# Tuning a nanobody against barstar

The target is barstar, an inhibitor of the ribonuclease barnase, from Bacteroidota.

Target sequence: MEKQITIDGNRITSITSFYEEINRVFMTGEDWQLGNSLDAFNDLLYGGFGAIKSDEPVTLLWHNMDKSRQALGHAATRQYYEEKLLPESPFNKEHFREKLDELDRGEGQTYFDILLEIIADHPNIRLRPADE

Starting nanobody, numbered sequentially along the chain: QVQLVESGGGLVQAGGSLKVSCAASGRTSNIWLMAWFRQAPGKEREFVSGINLFGRTRYADSVKGRFTISRDNTKNTVSLQMDSLKPEDTAVYYCAASSEVGVIYTDERDYDYWGQGTQVTVSS

Predicted structure:
Amino acid sequence: MEKQITIDGNRITSITSFYEEINRVFMTGEDWQLGNSLDAFNDLLYGGFGAIKSDEPVTLLWHNMDKSRQALGHAATRQYYEEKLLPESPFNKEHFREKLDELDRGEGQTYFDILLEIIADHPNIRLRPADE
Amino acid sequence: QVQLVESGGGLVQAGGSLKVSCAASGRTSNIWLMAWFRQAPGKEREFVSGINLFGRTRYADSVKGRFTISRDNTKNTVSLQMDSLKPEDTAVYYCAASSEVGVIYTDERDYDYWGQGTQVTVSS
């Protein structure tokens, strides 16, 4: 029997609220919160903490996924890269400059696209849009 | 809600090349995965190649190095360039699609939408 976990896209209006929803859904049984990063989200999907056991088969149902695609779309992604490029930022600015340029040319992935690609790299996870 | 229409099948001599294409219409915004399957007479339908929304590809071992799958997301089309064709490549080629996000599936049961098929015949 395959576990189903529902992500409520109605709660997702920004990158920050995406991680709030992920923590609400996956981390209820933990006494700590998942960090707001792509690496943390990737680690979550391997399982072994939170709602997913190690390599457990899981179907993710993403309600109102089109709204999430829009909320984590071009504008949000552009802002994300701009924040990485701030003078006080410790991140590799050449890398994020390249990503921002790709996005502005229409060749880059949105933040939503990156999340989907992460999900697709985990064979134990299937994602289904819900209420389409 | 999604319709898939294949084109480009035909007759070709062994060693030749052929390109089949598949156009998707209808509610295409959630098509994650597109793939080609084939079925030779008397055999089960088998996976040939798949490609996801971001261009990652997978090939059956029997076609790797000879076939190239490509996808145009603006036209919602997938194509399969078939080079160095052999008589054993003779089959009906089917376009398939899935809105489910995951690995590139090789099991036909993981695909939600199917085209009608196009015949490819490779003569010796």

All structures and binding effects here are model predictions, and none is an experimental measurement.

## Trial 1: R56Y + V101T

R56Y + V101T comes out far behind the starting design, our first reference, in the prediction. Originally, R56 in the nanobody's CDR2 forms salt bridges with E117 and D121 on a target helix. V101 in CDR3 rests against the target's strand residue L127, and their backbones share a hydrogen bond.

Tyrosine removes the positive charge, while threonine puts a hydroxyl beside a greasy leucine. Either could hurt, but the model cannot place the variant reliably, so its new contacts are unknown.

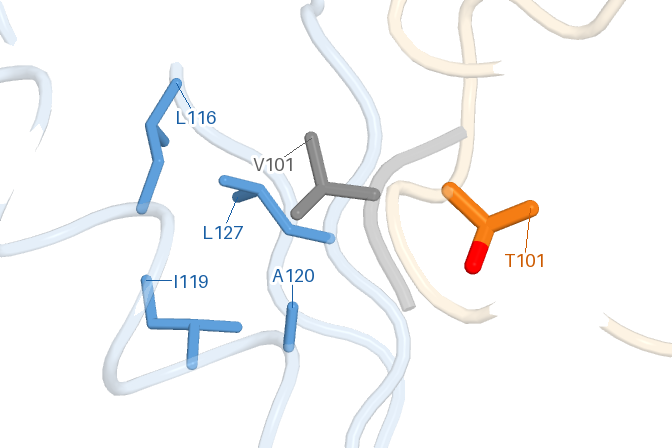
V101T overlaid on the earlier pose near target L116, I119, A120 and L127, with the old side chain gray, the new one orange and target residues blue. Dashes in these pictures mark polar contacts in a single prediction; some don't hold up in repeat predictions, and the text doesn't count them.

## Trial 2: N30D + R56S + D110S

With N30D + R56S + D110S, the nanobody ranks much lower and has no dependable pose. N30 in CDR1 only grazes the target's D66, R69 and P129, but the other two positions hold salt bridges: R56 to the acidic helix, and D110 in CDR3 to the target's R126. Serine is short and neutral, so losing those charge pairs is a plausible cause.

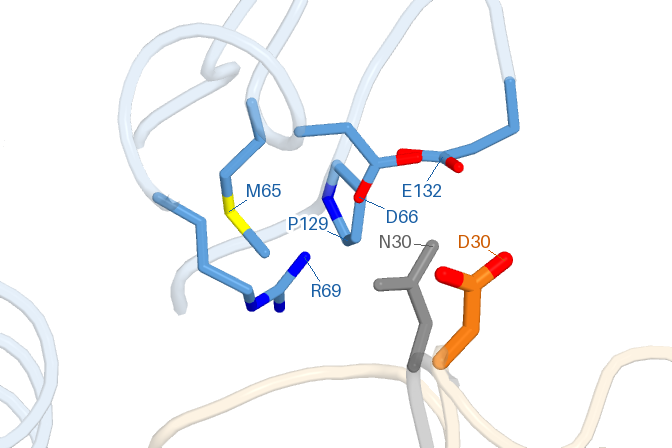
N30D overlaid on the earlier pose, with target M65, D66, R69, P129 and E132.

## Trial 3: N30I + R56T

N30I + R56T is a far poorer predicted binder, again without a trustworthy pose. Isoleucine makes the lightly engaged position 30 hydrophobic, and threonine cannot replace arginine's charge beside the target's E117 and D121. Every variant lacking R56 has fallen sharply, which suggests its salt bridges matter, although it never changes alone.

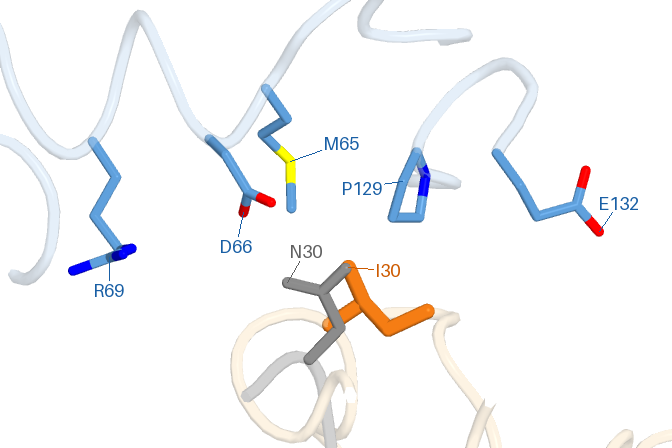
N30I shown with target M65, D66, R69, P129 and E132.

## Trial 4: R27E + S29G + G102D

The modelled interaction gets much weaker with R27E + S29G + G102D, and the pose becomes uncertain. In the reference, CDR1 residues R27 and S29 brush the target's D66 and R69 respectively, while G102 in CDR3 skims A120 and I125.

Such light contacts explain little. Possibly glutamate is repelled by the target's D66, glycine loosens CDR1, or aspartate needs more room than position 102 offers.

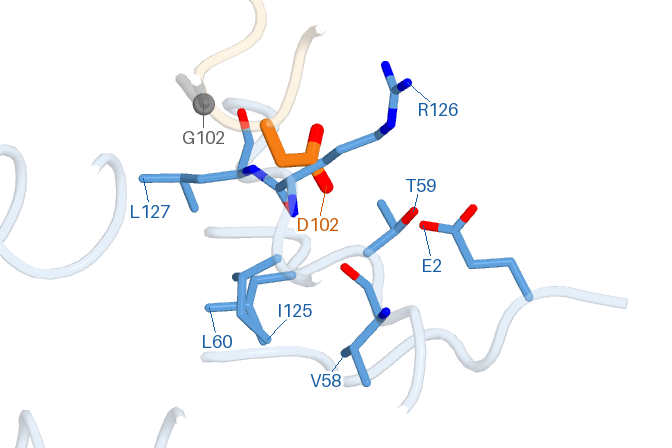
G102D overlaid on the earlier pose, with target residues including I125, R126 and L127.

## Trial 5: S99E + E100I

S99E + E100I is predicted to bind much more tightly and becomes the reference. In CDR3, S99 hardly reached the target's L127 and P129, whereas the longer E99 lies against P129. I100 gives up glutamate's salt bridges to the target's R126 and R128 but sits against both residues, probably using the hydrocarbon stretches of their side chains.

Elsewhere, the nanobody's N30 gains a hydrogen bond to target D131, and V101 now contacts target L116. A closer overall fit may outweigh the lost charge pairs, though neither mutation can claim the gain alone.

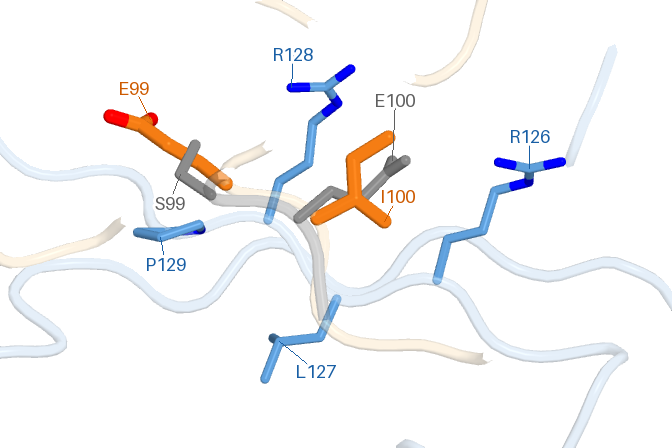
S99E and E100I beside target R126, L127, R128 and P129.

## Trial 6: R27Y + G102S

R27Y + G102S falls far behind in the prediction, with no convincing placement on the target. In the current reference, R27 forms a salt bridge with target D131, which tyrosine cannot keep. Serine adds a side chain where G102 passes the target's A120 and I125. As in trial 4, these two positions change together, so their effects stay entangled.

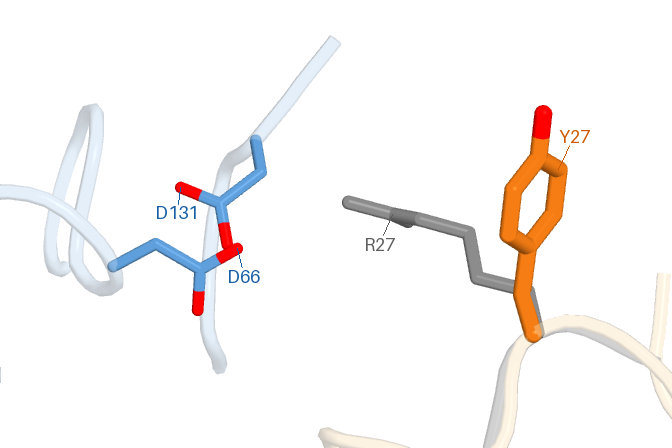
R27Y overlaid on the earlier pose, with target D66 and D131.

## Trial 7: I100E + Y105Q

I100E + Y105Q ranks far lower than the reference. E100 recovers its salt bridges with the target's R126 and R128, and Q105 still leans on R126, as the CDR3 tyrosine did. The nanobody's F54 gains contact with target L116 and A120, but CDR1 suffers: R27 and N30 lose their bonds to target D131, and W32 leaves target A120.

Restoring salt bridges is evidently no guarantee of a better prediction. The cost may lie in burying a charge, losing the aromatic ring or disturbing CDR1.

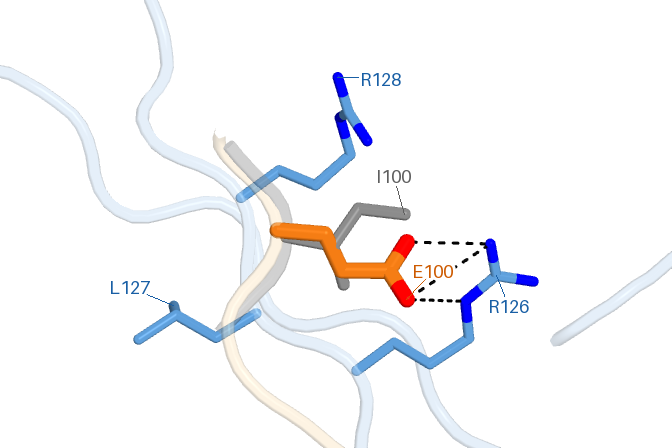
I100E beside target R126, L127 and R128.

## Trial 8: S29N + L53F

S29N + L53F comes out ahead in the prediction and is carried forward. S29 merely brushed the target's D66 and R69, while N29 hydrogen-bonds to D66 and makes a backbone hydrogen bond with R69. Asparagine's longer, polar side chain seems well suited to this charged patch. In CDR2, L53 had no consistent target contact, and F53 just grazes target D113.

The nanobody's W32 shifts from target A120 to M65 and F112, and F54 gains L116, while R27 and N30 release target D131. The new hydrogen bonds and aromatic contacts probably repay those losses.

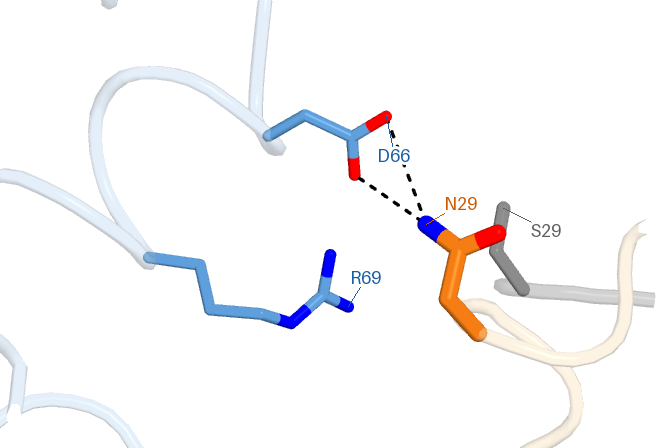
S29N beside target D66 and R69.

## Trial 9: N30F + Y105V

N30F + Y105V makes a poorer predicted binder. In the reference, N30 hydrogen-bonds to the target's R69 and touches P129. F30 lies against M65, D66 and P129, but its ring cannot supply that bond. Meanwhile, the small V105 scarcely reaches target R126, which tyrosine rested against. The added contact at position 30 apparently fails to cover these losses.

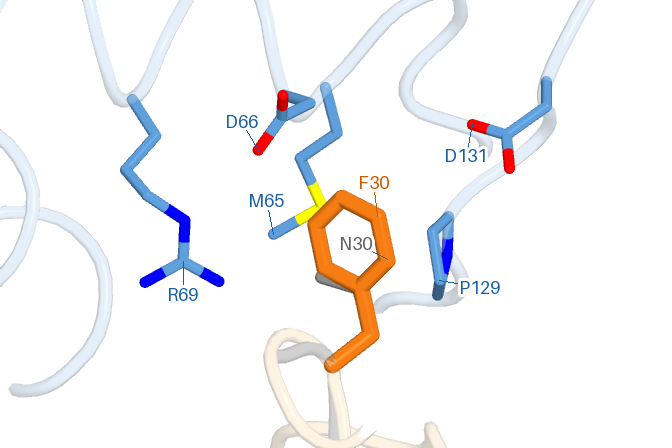
N30F among target M65, D66, R69, P129 and D131.

## Trial 10: I100T + V103P + I104V

The modelled interaction gets stronger with I100T + V103P + I104V, so this CDR3 variant takes over as the reference. Threonine is branched like isoleucine and stays against the target's R126 and R128, while adding a hydrogen bond to R128. P103 keeps valine's contact with the target's loop residue P123 and may stiffen CDR3. Neither residue at position 104 touches the target consistently.

The hydrogen bond is the most visible gain, but the three mutations share the credit.

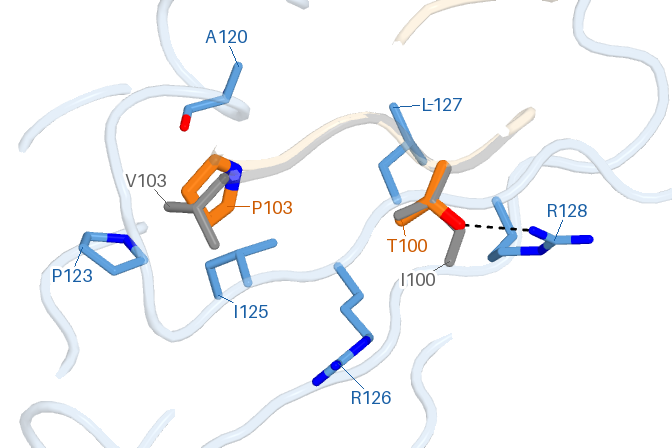
I100T and V103P with target A120, P123, I125, R126, L127 and R128.

## Trial 11: E99Y + Y105F

E99Y + Y105F is predicted to bind more weakly. Y99 touches the target's P129 as glutamate did, and F105 keeps tyrosine's contact with target R126, while the nanobody's N30 slips away from P129. These small contact changes leave the drop largely unexplained. The missing charge at 99 or hydroxyl at 105 might matter near the target's arginines.

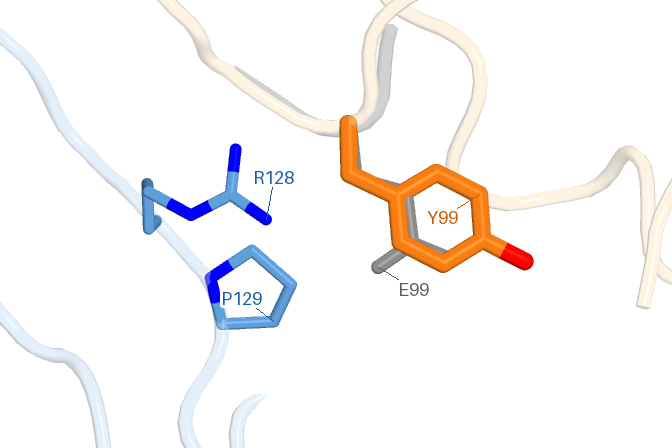
E99Y beside target R128 and P129.

## Trial 12: G102Y + D110E

G102Y + D110E ranks much lower, and the model finds no reliable pose. Tyrosine adds a bulky ring where glycine skimmed the target's A120 and I125. Glutamate keeps the charge that pairs D110 with target R126, but lengthens the side chain.

Aspartate, serine and tyrosine at 102 have all accompanied large drops. This hints that the loop needs glycine's small size or flexibility, though other mutations were always present.

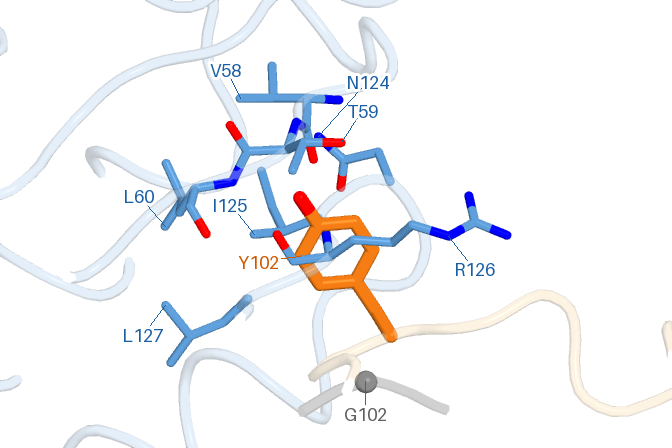
G102Y overlaid on the earlier pose, with target residues including N124, I125, R126 and L127.

## Trial 13: W32G + V101L + D110F

With W32G + V101L + D110F, predicted binding is far weaker and the pose is unresolved. Glycine deletes the ring with which W32 covers the target's M65, F112 and L116. Leucine reshapes position 101, where valine nestles among target L116, A120 and L127. Phenylalanine cannot keep D110's salt bridge to target R126. Any of these changes could be costly.

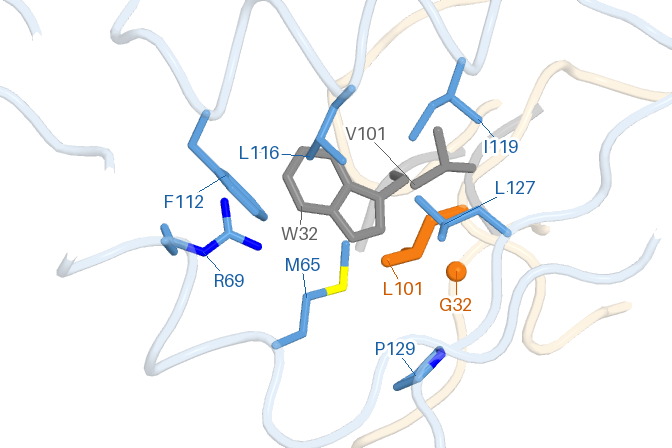
W32G and V101L with target residues including M65, F112, L116 and L127.

## Trial 14: T100N + V101R

T100N + V101R lands far behind in the prediction and binds in a different modelled pose. T100's contacts with target R126 and R128 vanish, and N100 finds no regular partner. R101 abandons valine's site at target L127, lying instead against the target's own W32 and making a backbone hydrogen bond with its G35. A long, charged side chain probably suits the original hydrophobic site poorly.

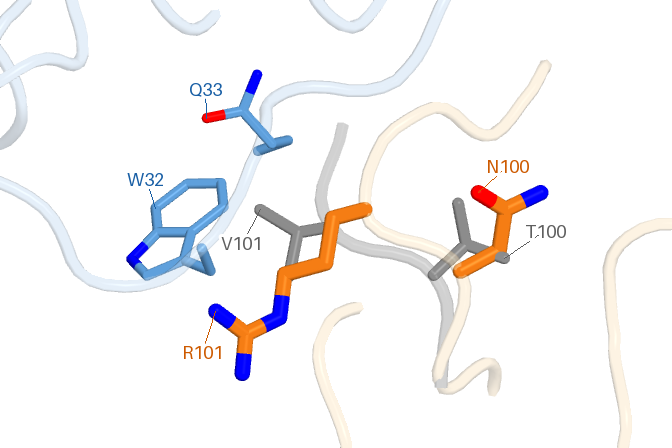
T100N and V101R with the old binder overlaid on the new pose, near target W32 and Q33.

## Trial 15: F54I + V101P

F54I + V101P is a much poorer predicted binder, with no credible pose. Isoleucine removes the flat ring that F54 lays across the target's L116, E117 and A120. Proline lacks a backbone NH and restricts the chain, so it could disrupt V101's backbone pairing with target L127.

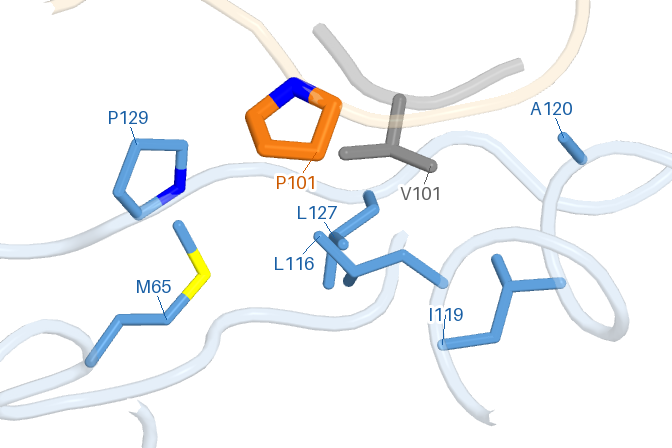
V101P with target M65, L116, I119, A120, L127 and P129.

## The best design

The design from trial 10 is the best overall, ranking far above the start with a confidently predicted interface. It carries S29N + L53F + S99E + E100T + V103P + I104V.

Final sequence: QVQLVESGGGLVQAGGSLKVSCAASGRTNNIWLMAWFRQAPGKEREFVSGINFFGRTRYADSVKGRFTISRDNTKNTVSLQMDSLKPEDTAVYYCAASETVGPVYTDERDYDYWGQGTQVTVSS

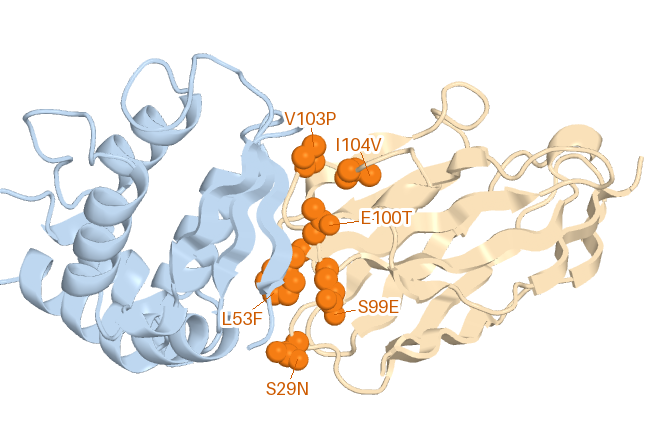
The final complex, with the target pale blue, the nanobody pale orange and side chains that differ from the start as orange spheres.

## What this target wants from a binder

Because mutations came in groups, these preferences are inferences. The predictions favor hydrophobic cover for the target's helices: aromatic W32 against M65, F112 and L116, and aromatic F54 against L116 and A120. They also favor a compact valine at 101, backbone-paired with target L127, followed by glycine at 102, with proline at 103 meeting target P123.

Around that core, they favor matched polar groups. The binder's N29 and N30 hydrogen-bond to the target's D66 and R69 patch, and positive R56 meets target E117 and D121. Along the target's strand, the binder's acidic D110 and D112 pair with R126 and R128 respectively, small polar T100 contacts both arginines, Y105 rests on R126, and E99 on P129.

The predictions disfavor removing the charge at 56, replacing D110, stripping the rings from 32, 54 or 105, or adding a side chain at 102. Polar, larger or proline replacements for V101 are also best avoided, as is assuming that another salt bridge will improve the fit.